# Mutating a helical minibinder against an ArsR family regulator

Target, an ArsR family transcriptional regulator from Gammaproteobacteria: MTNRLTANNLADMKERAPEVAELLRFMATPSRLLLLCQLSQGESTVGALEEATGIRQPALSQQLAELRQRHLVTTRRESRSVFYRINDSRVEAMLVAMHRIFCVDQSDDRE

Starting binder, 91 residues: SNQEEKDKKKLKKLMEEFSALVEALENEKDEKERKKIGEAMVFVLAAMVVLVQESGSEKLDEALENFVNDIYEKHPEAAEAVDEGMKEIFS

This is the structural model for those sequences.
């Protein structure tokens, strides 16, 4: 068996790349990235998402439905409002990584 | 060649983001936040690997290996964070 060096995870990643590539390809459209980046800042209603992202209906609802169908986002009901939120820990980790590339810079807001 | 230059520029950008996460990891004391940073590092590394694999470029593959080896030599806790993050993500 191969020697297990501490720096060997790059080789492991090369073997696992197809799993990540599928998720990355799905997420890599500009509109999905904008939506996910916006949701990484907190849950949001459809109206707030439309205002924040500039994605208009019916495309906004279509994108949210696709994200929900893949279980990447979920909804909760509070009173008469429906809030969307991220529902996948891998997506959350990726969005932390990609925030500076695709989202408005919020670098000083850690809590 | 033109595509290779676009891939090289994108790889360099991802390397900058990975380095920023290494710096964030070194400055973060909260174990839960450190875990999130490590998982984010896994995804940036995966993005670099995918980019390089799809490019077919041996030059970019070598650049990625040299970059990762240099980071891990200088910042061993980054290697540990990626190891732990991969366990969480690829369970």

The site combined two largely helical stretches of the target, roughly L5 to L24 and S89 to I101. They offered nonpolar side chains such as L10, M13, V20 and M94, alongside polar N9 and charged K14, R90 and R100. The binder met them with four helices.

Nothing was measured in a laboratory: all structures and effects on binding were a model's predictions. Each mutant was made from, and compared with, the best design at that point, called the parent.

## 1. I89F

Binder I89, in helix 4, rested against target R90. The phenylalanine mutant outperformed the starting design in silico and became the parent. F89 kept target R90 and reached M94, while binder F43 gained target A97. The larger ring probably covered nonpolar surface beyond isoleucine's reach.

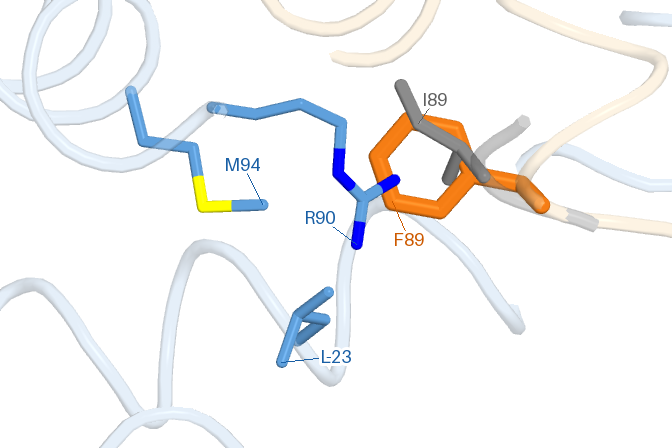
I89F near target L23, R90 and M94, with the old side chain gray, the new one orange and target residues blue. These views use one predicted model apiece and draw its polar contacts as dashes; some don't hold up in repeat predictions, and the text doesn't count them.

## 2. E65I

In helix 3, binder E65 touched target L10 and formed a salt bridge with K14. Isoleucine left predicted binding about the same, and the parent stayed. I65 only grazed target T6, L10 and K14, while binder F89 gained target V20. The salt bridge may have been dispensable, or its loss offset elsewhere.

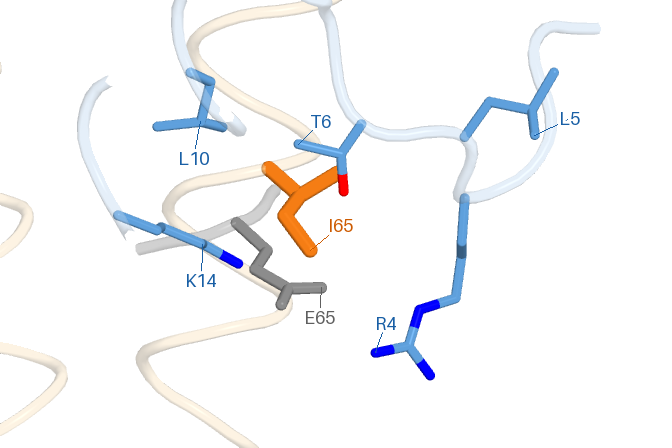
E65I beside target T6, L10 and K14.

## 3. K36I

Binder K36, in helix 2, had no consistent partner on the target. This mutant roughly matched the parent in silico and was set aside. I36 met target E92 and A93, and binder A40, F43 and F89 gained contacts, but binder M86 lost target N9 and binder F89 lost target M94. Gains and losses may have cancelled.

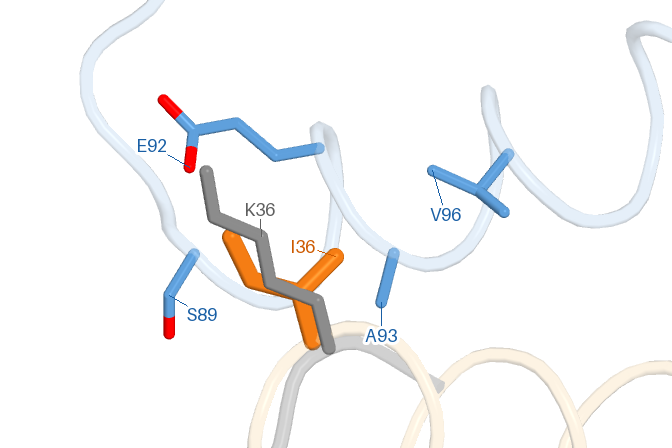
K36I near target E92, A93 and V96.

## 4. I37V

Neighbouring binder I37 also made no lasting contact with the target. Shortening it to valine made little predicted difference, so the parent was retained. V37 stayed off the interface too, which probably explained the tolerance.

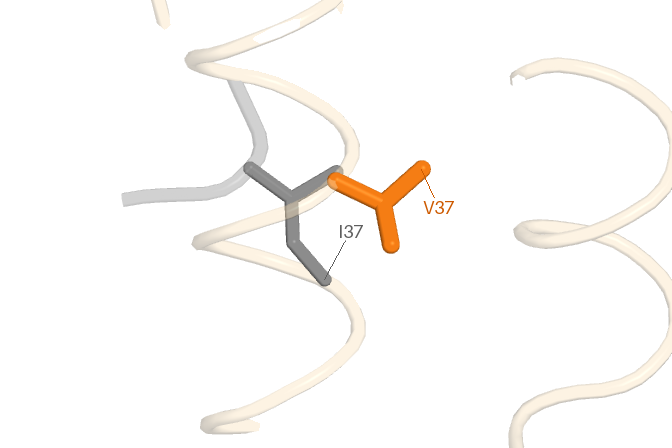
I37V, with no target residue close enough to show.

## 5. V68M

Binder V68, in helix 3, lay against target L10. Methionine was predicted to bind about as well and was not adopted. M68 still met target L10, while binder V50 lost target A17. The longer side chain apparently added nothing useful.

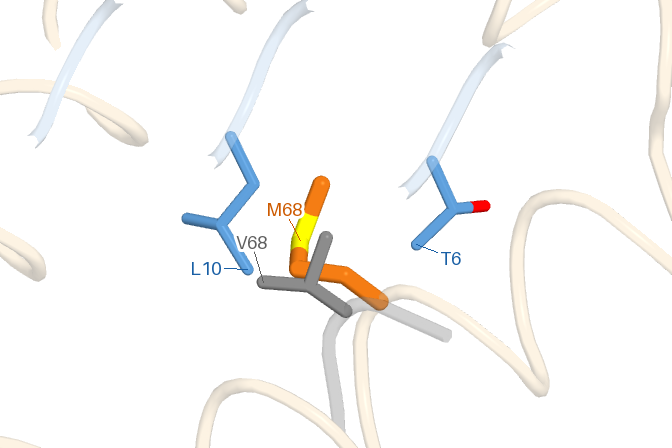
V68M beside target T6 and L10.

## 6. K36F+E39M+A40Q

Along binder helix 2, K36 lacked a regular partner, E39 brushed target A93, and binder A40 touched target A97. The triple mutant was predicted to bind more tightly and became the parent.

F36 covered target E92, A93 and V96; binder M39 met target R90; and binder Q40 spanned target A93, V96 and A97. Broader coverage of this target helix was the likely benefit, although this comparison could not apportion the credit.

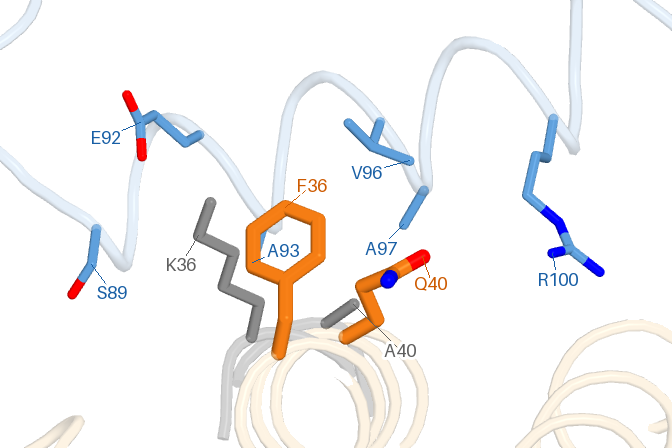
A40Q and K36F facing target E92, A93, V96 and A97.

## 7. E17Q

Binder E17, in helix 1, touched target R100 and I101 and formed a salt bridge with R100. The glutamine mutant underperformed in silico and was dropped. Q17 kept both neighbours but lost the bridge. Glutamine has nearly glutamate's shape without its charge, so it probably gave up attraction with nothing in return.

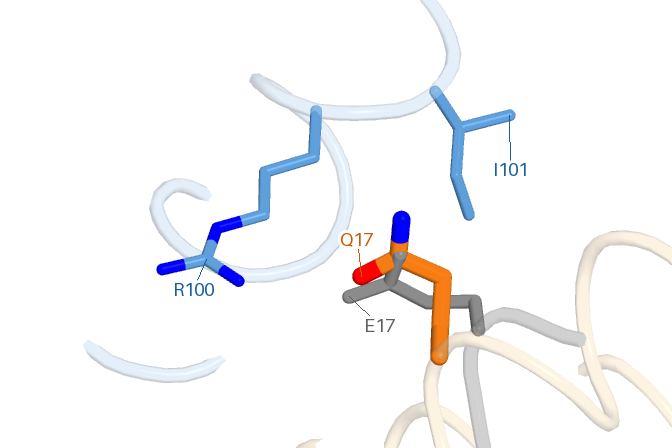
E17Q beside target R100 and I101.

## 8. E17F

The same binder E17, paired with target R100 and touching I101, was next changed to phenylalanine. Predicted binding hardly moved, and the parent kept E17. F17 contacted target A97, R100 and I101, while binder Q40 lost target V96 and A97. The ring's extra nonpolar surface may have compensated for the missing salt bridge, as glutamine could not.

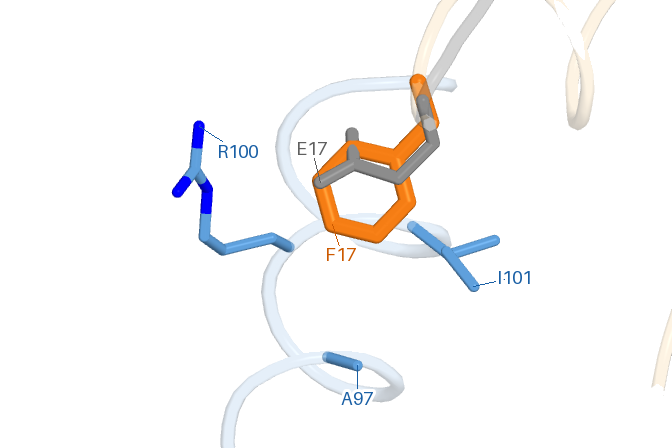
E17F near target A97, R100 and I101.

## 9. F90W

In helix 4, binder F90 sat among target M13, R16, E19 and V20. With tryptophan, the design was predicted to bind more weakly, so F90 stayed. W90 kept those neighbours and added a hydrogen bond to target E19. Elsewhere, binder M39 and V50 gained contacts, but binder V49 and V50 lost target A17. The bulkier ring may have shifted helix 2 at a cost the hydrogen bond did not repay.

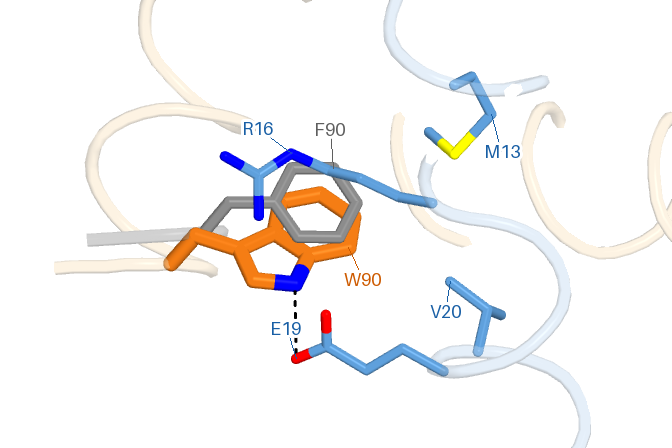
F90W among target M13, R16, E19 and V20.

## 10. Q40L+Q53L+A79K

In binder helix 2, Q40 touched target A93, V96 and A97, and binder Q53 hydrogen-bonded to the backbone of target K14. Binder A79, in helix 4, skimmed target N9. The mutant underperformed by a wide margin in silico and was discarded.

L40 kept the same partners, and K79 made a backbone hydrogen bond to target N9, but binder L53 only grazed target K14 and A17. Despite some gains elsewhere, binder F43 lost target M98, and binder V49 and V50 lost target A17. Losing the Q53 hydrogen bond was a plausible cause, though no mutant isolated it.

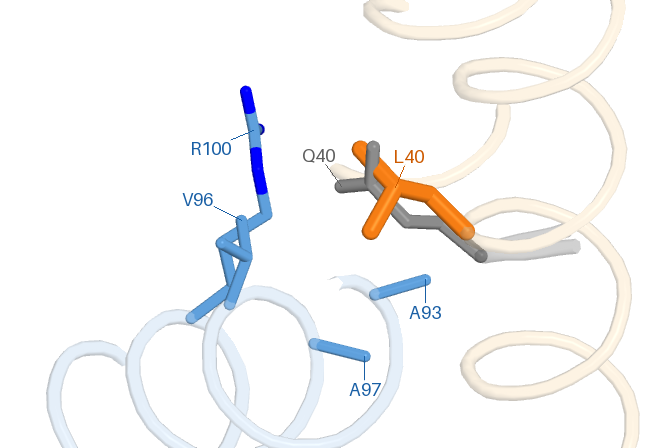
Q40L near target A93, V96 and A97.

## 11. F36E+Y72F+F89I

Binder F36 covered target E92, A93 and V96; binder Y72, in helix 3, hydrogen-bonded to target N9; and binder F89 touched target V20, R90 and M94. This combination was predicted to bind far more weakly, and the parent stood.

The binder could not be placed reliably, so no new contacts could be read. On chemical grounds, E36 might have repelled target E92, binder F72 lacked the hydrogen-bonding hydroxyl, and I89 undid an earlier gain. Their separate costs remained unknown.

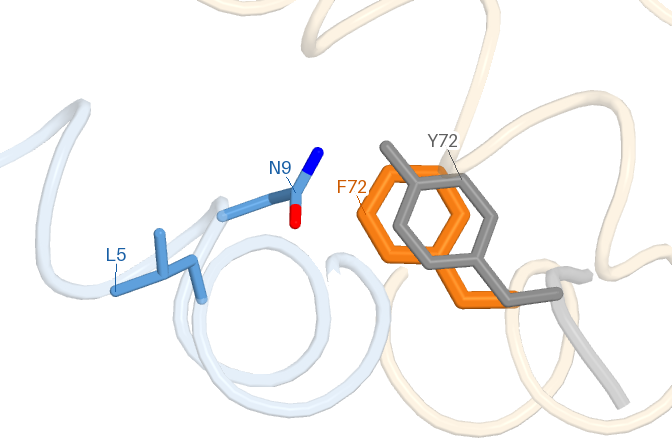
Y72F near target L5 and N9.

## 12. D83H+M86L+F89Y

All three positions lay in binder helix 4. D83 hydrogen-bonded to target N9; binder M86 touched target N9, D12 and M13; and binder F89 met target V20, R90 and M94. In silico, the mutant greatly underperformed and was rejected.

H83 traded target N9 for L5, binder L86 lost target D12, and binder Y89 moved to target L23. Binder F90 also lost target M13, while binder L21, A47 and E88 gained contacts. Helix 4 may have settled less favorably, but no single mutation could be blamed.

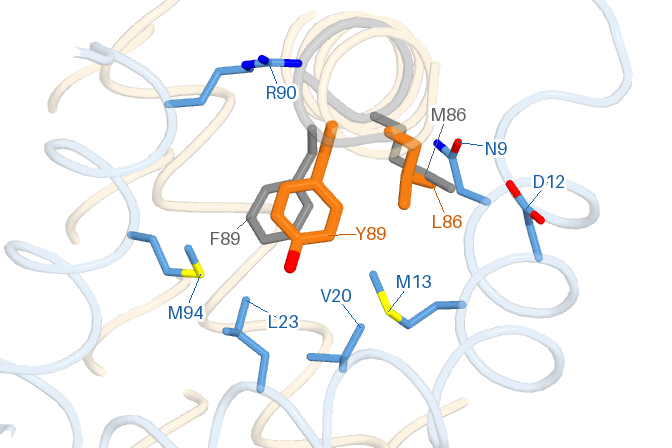
F89Y and M86L near target N9, M13, L23 and R90.

## 13. V50I

Binder V50, in helix 2, faced target A17 and A21. Isoleucine outperformed valine in silico and was carried forward. I50 kept both partners, while binder V49 lost target A17. The contacts did not explain the gain, though an extra carbon may have fitted more snugly against the small alanines.

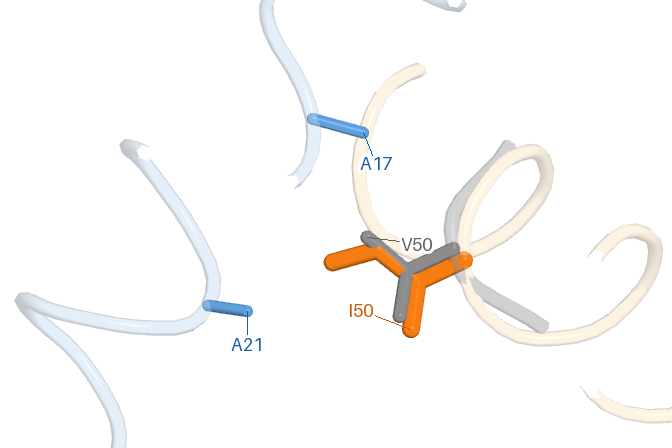
V50I facing target A17 and A21.

## 14. A47L

Binder A47, a turn away in helix 2, did not consistently reach the target. Tighter binding was predicted for the leucine mutant, which became the parent. L47 made only glancing contact with target L24 and I101. It perhaps helped fill a nonpolar gap, but such light contact was thin evidence.

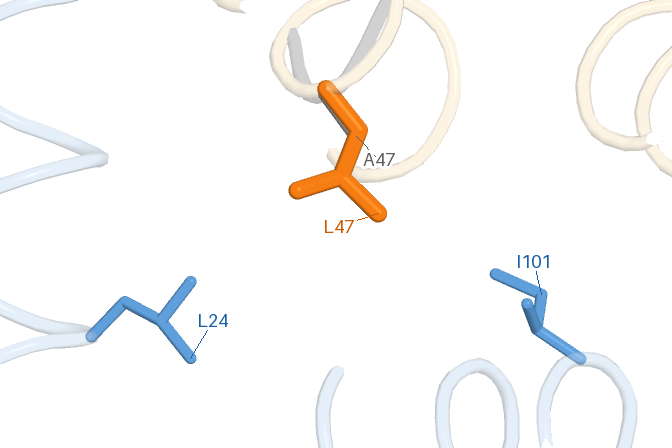
A47L near target L24 and I101.

## 15. Q40A

Binder Q40, lying across target A93, V96 and A97, was returned to its original alanine. The mutant was predicted to bind more weakly, so Q40 remained. A40 merely brushed target A93. This reversion isolated one mutation from mutant 6 and suggested that glutamine contributed through its longer reach.

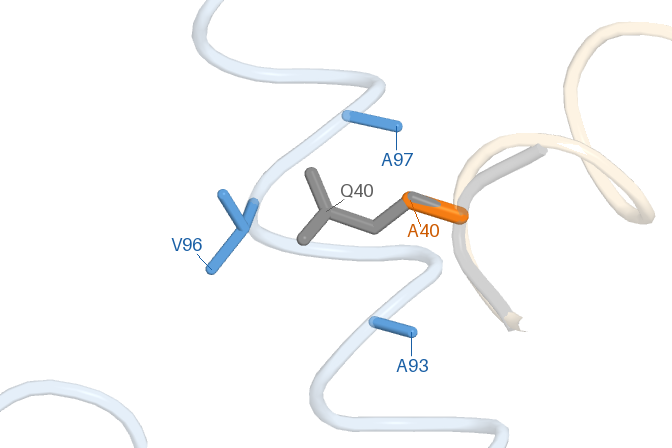
Q40A facing target A93, V96 and A97.

## 16. F43G

From helix 2, binder F43 contacted both stretches of the target, at V20, L24, M94, A97 and M98. The glycine mutant underperformed severely in silico and was not kept. G43 scarcely reached target M94 and A97. Binder K13 and E17 also lost interactions with target I101, although binder I50 gained target V20. Removing the ring probably left a cavity, and glycine may also have loosened the helix.

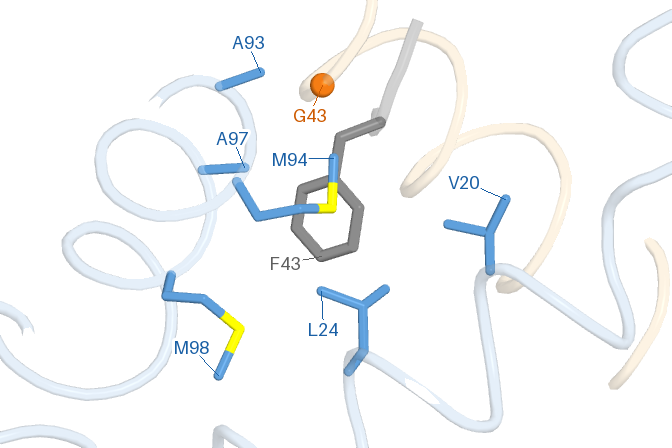
F43G among target V20, L24, M94, A97 and M98.

## The final design and what the target favored

The best design was mutant 14, carrying K36F+E39M+A40Q+A47L+V50I+I89F. It far outperformed the starting binder in silico, and its interface was predicted with confidence.

Final sequence: SNQEEKDKKKLKKLMEEFSALVEALENEKDEKERKFIGMQMVFVLALMVILVQESGSEKLDEALENFVNDIYEKHPEAAEAVDEGMKEFFS

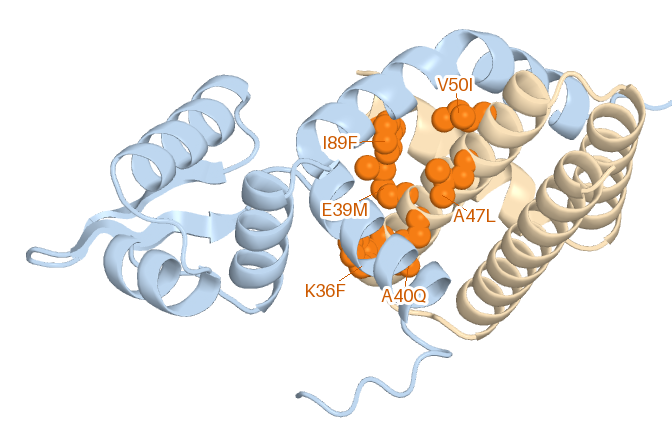
The final complex, with the target pale blue, the binder pale orange and the mutated side chains as orange spheres.

The predictions favored a well-filled nonpolar core. Phenylalanines at binder positions 43 and 89 linked target V20 to M94, and binder F90 covered target M13 and V20. Larger aliphatic side chains helped at binder positions 47 and 50. Binder F36, M39 and Q40 together extended coverage from target R90 to A97, with only Q40 shown to contribute individually.

Polar contacts accompanied this core. Binder E17 paired with target R100, where phenylalanine served about equally and glutamine less well. Binder Q53 hydrogen-bonded to the target K14 backbone, and binder Y72 and D83 to target N9. These hydrogen bonds seemed worth preserving, although they were removed only in combined mutants. Binder positions 37, 65 and 68 tolerated the substitutions tried.

The predictions argued against stripping binder F43 to glycine, shortening Q40 to alanine or enlarging F90 to tryptophan. Added bulk was favored where there appeared to be room for it without displacing existing contacts.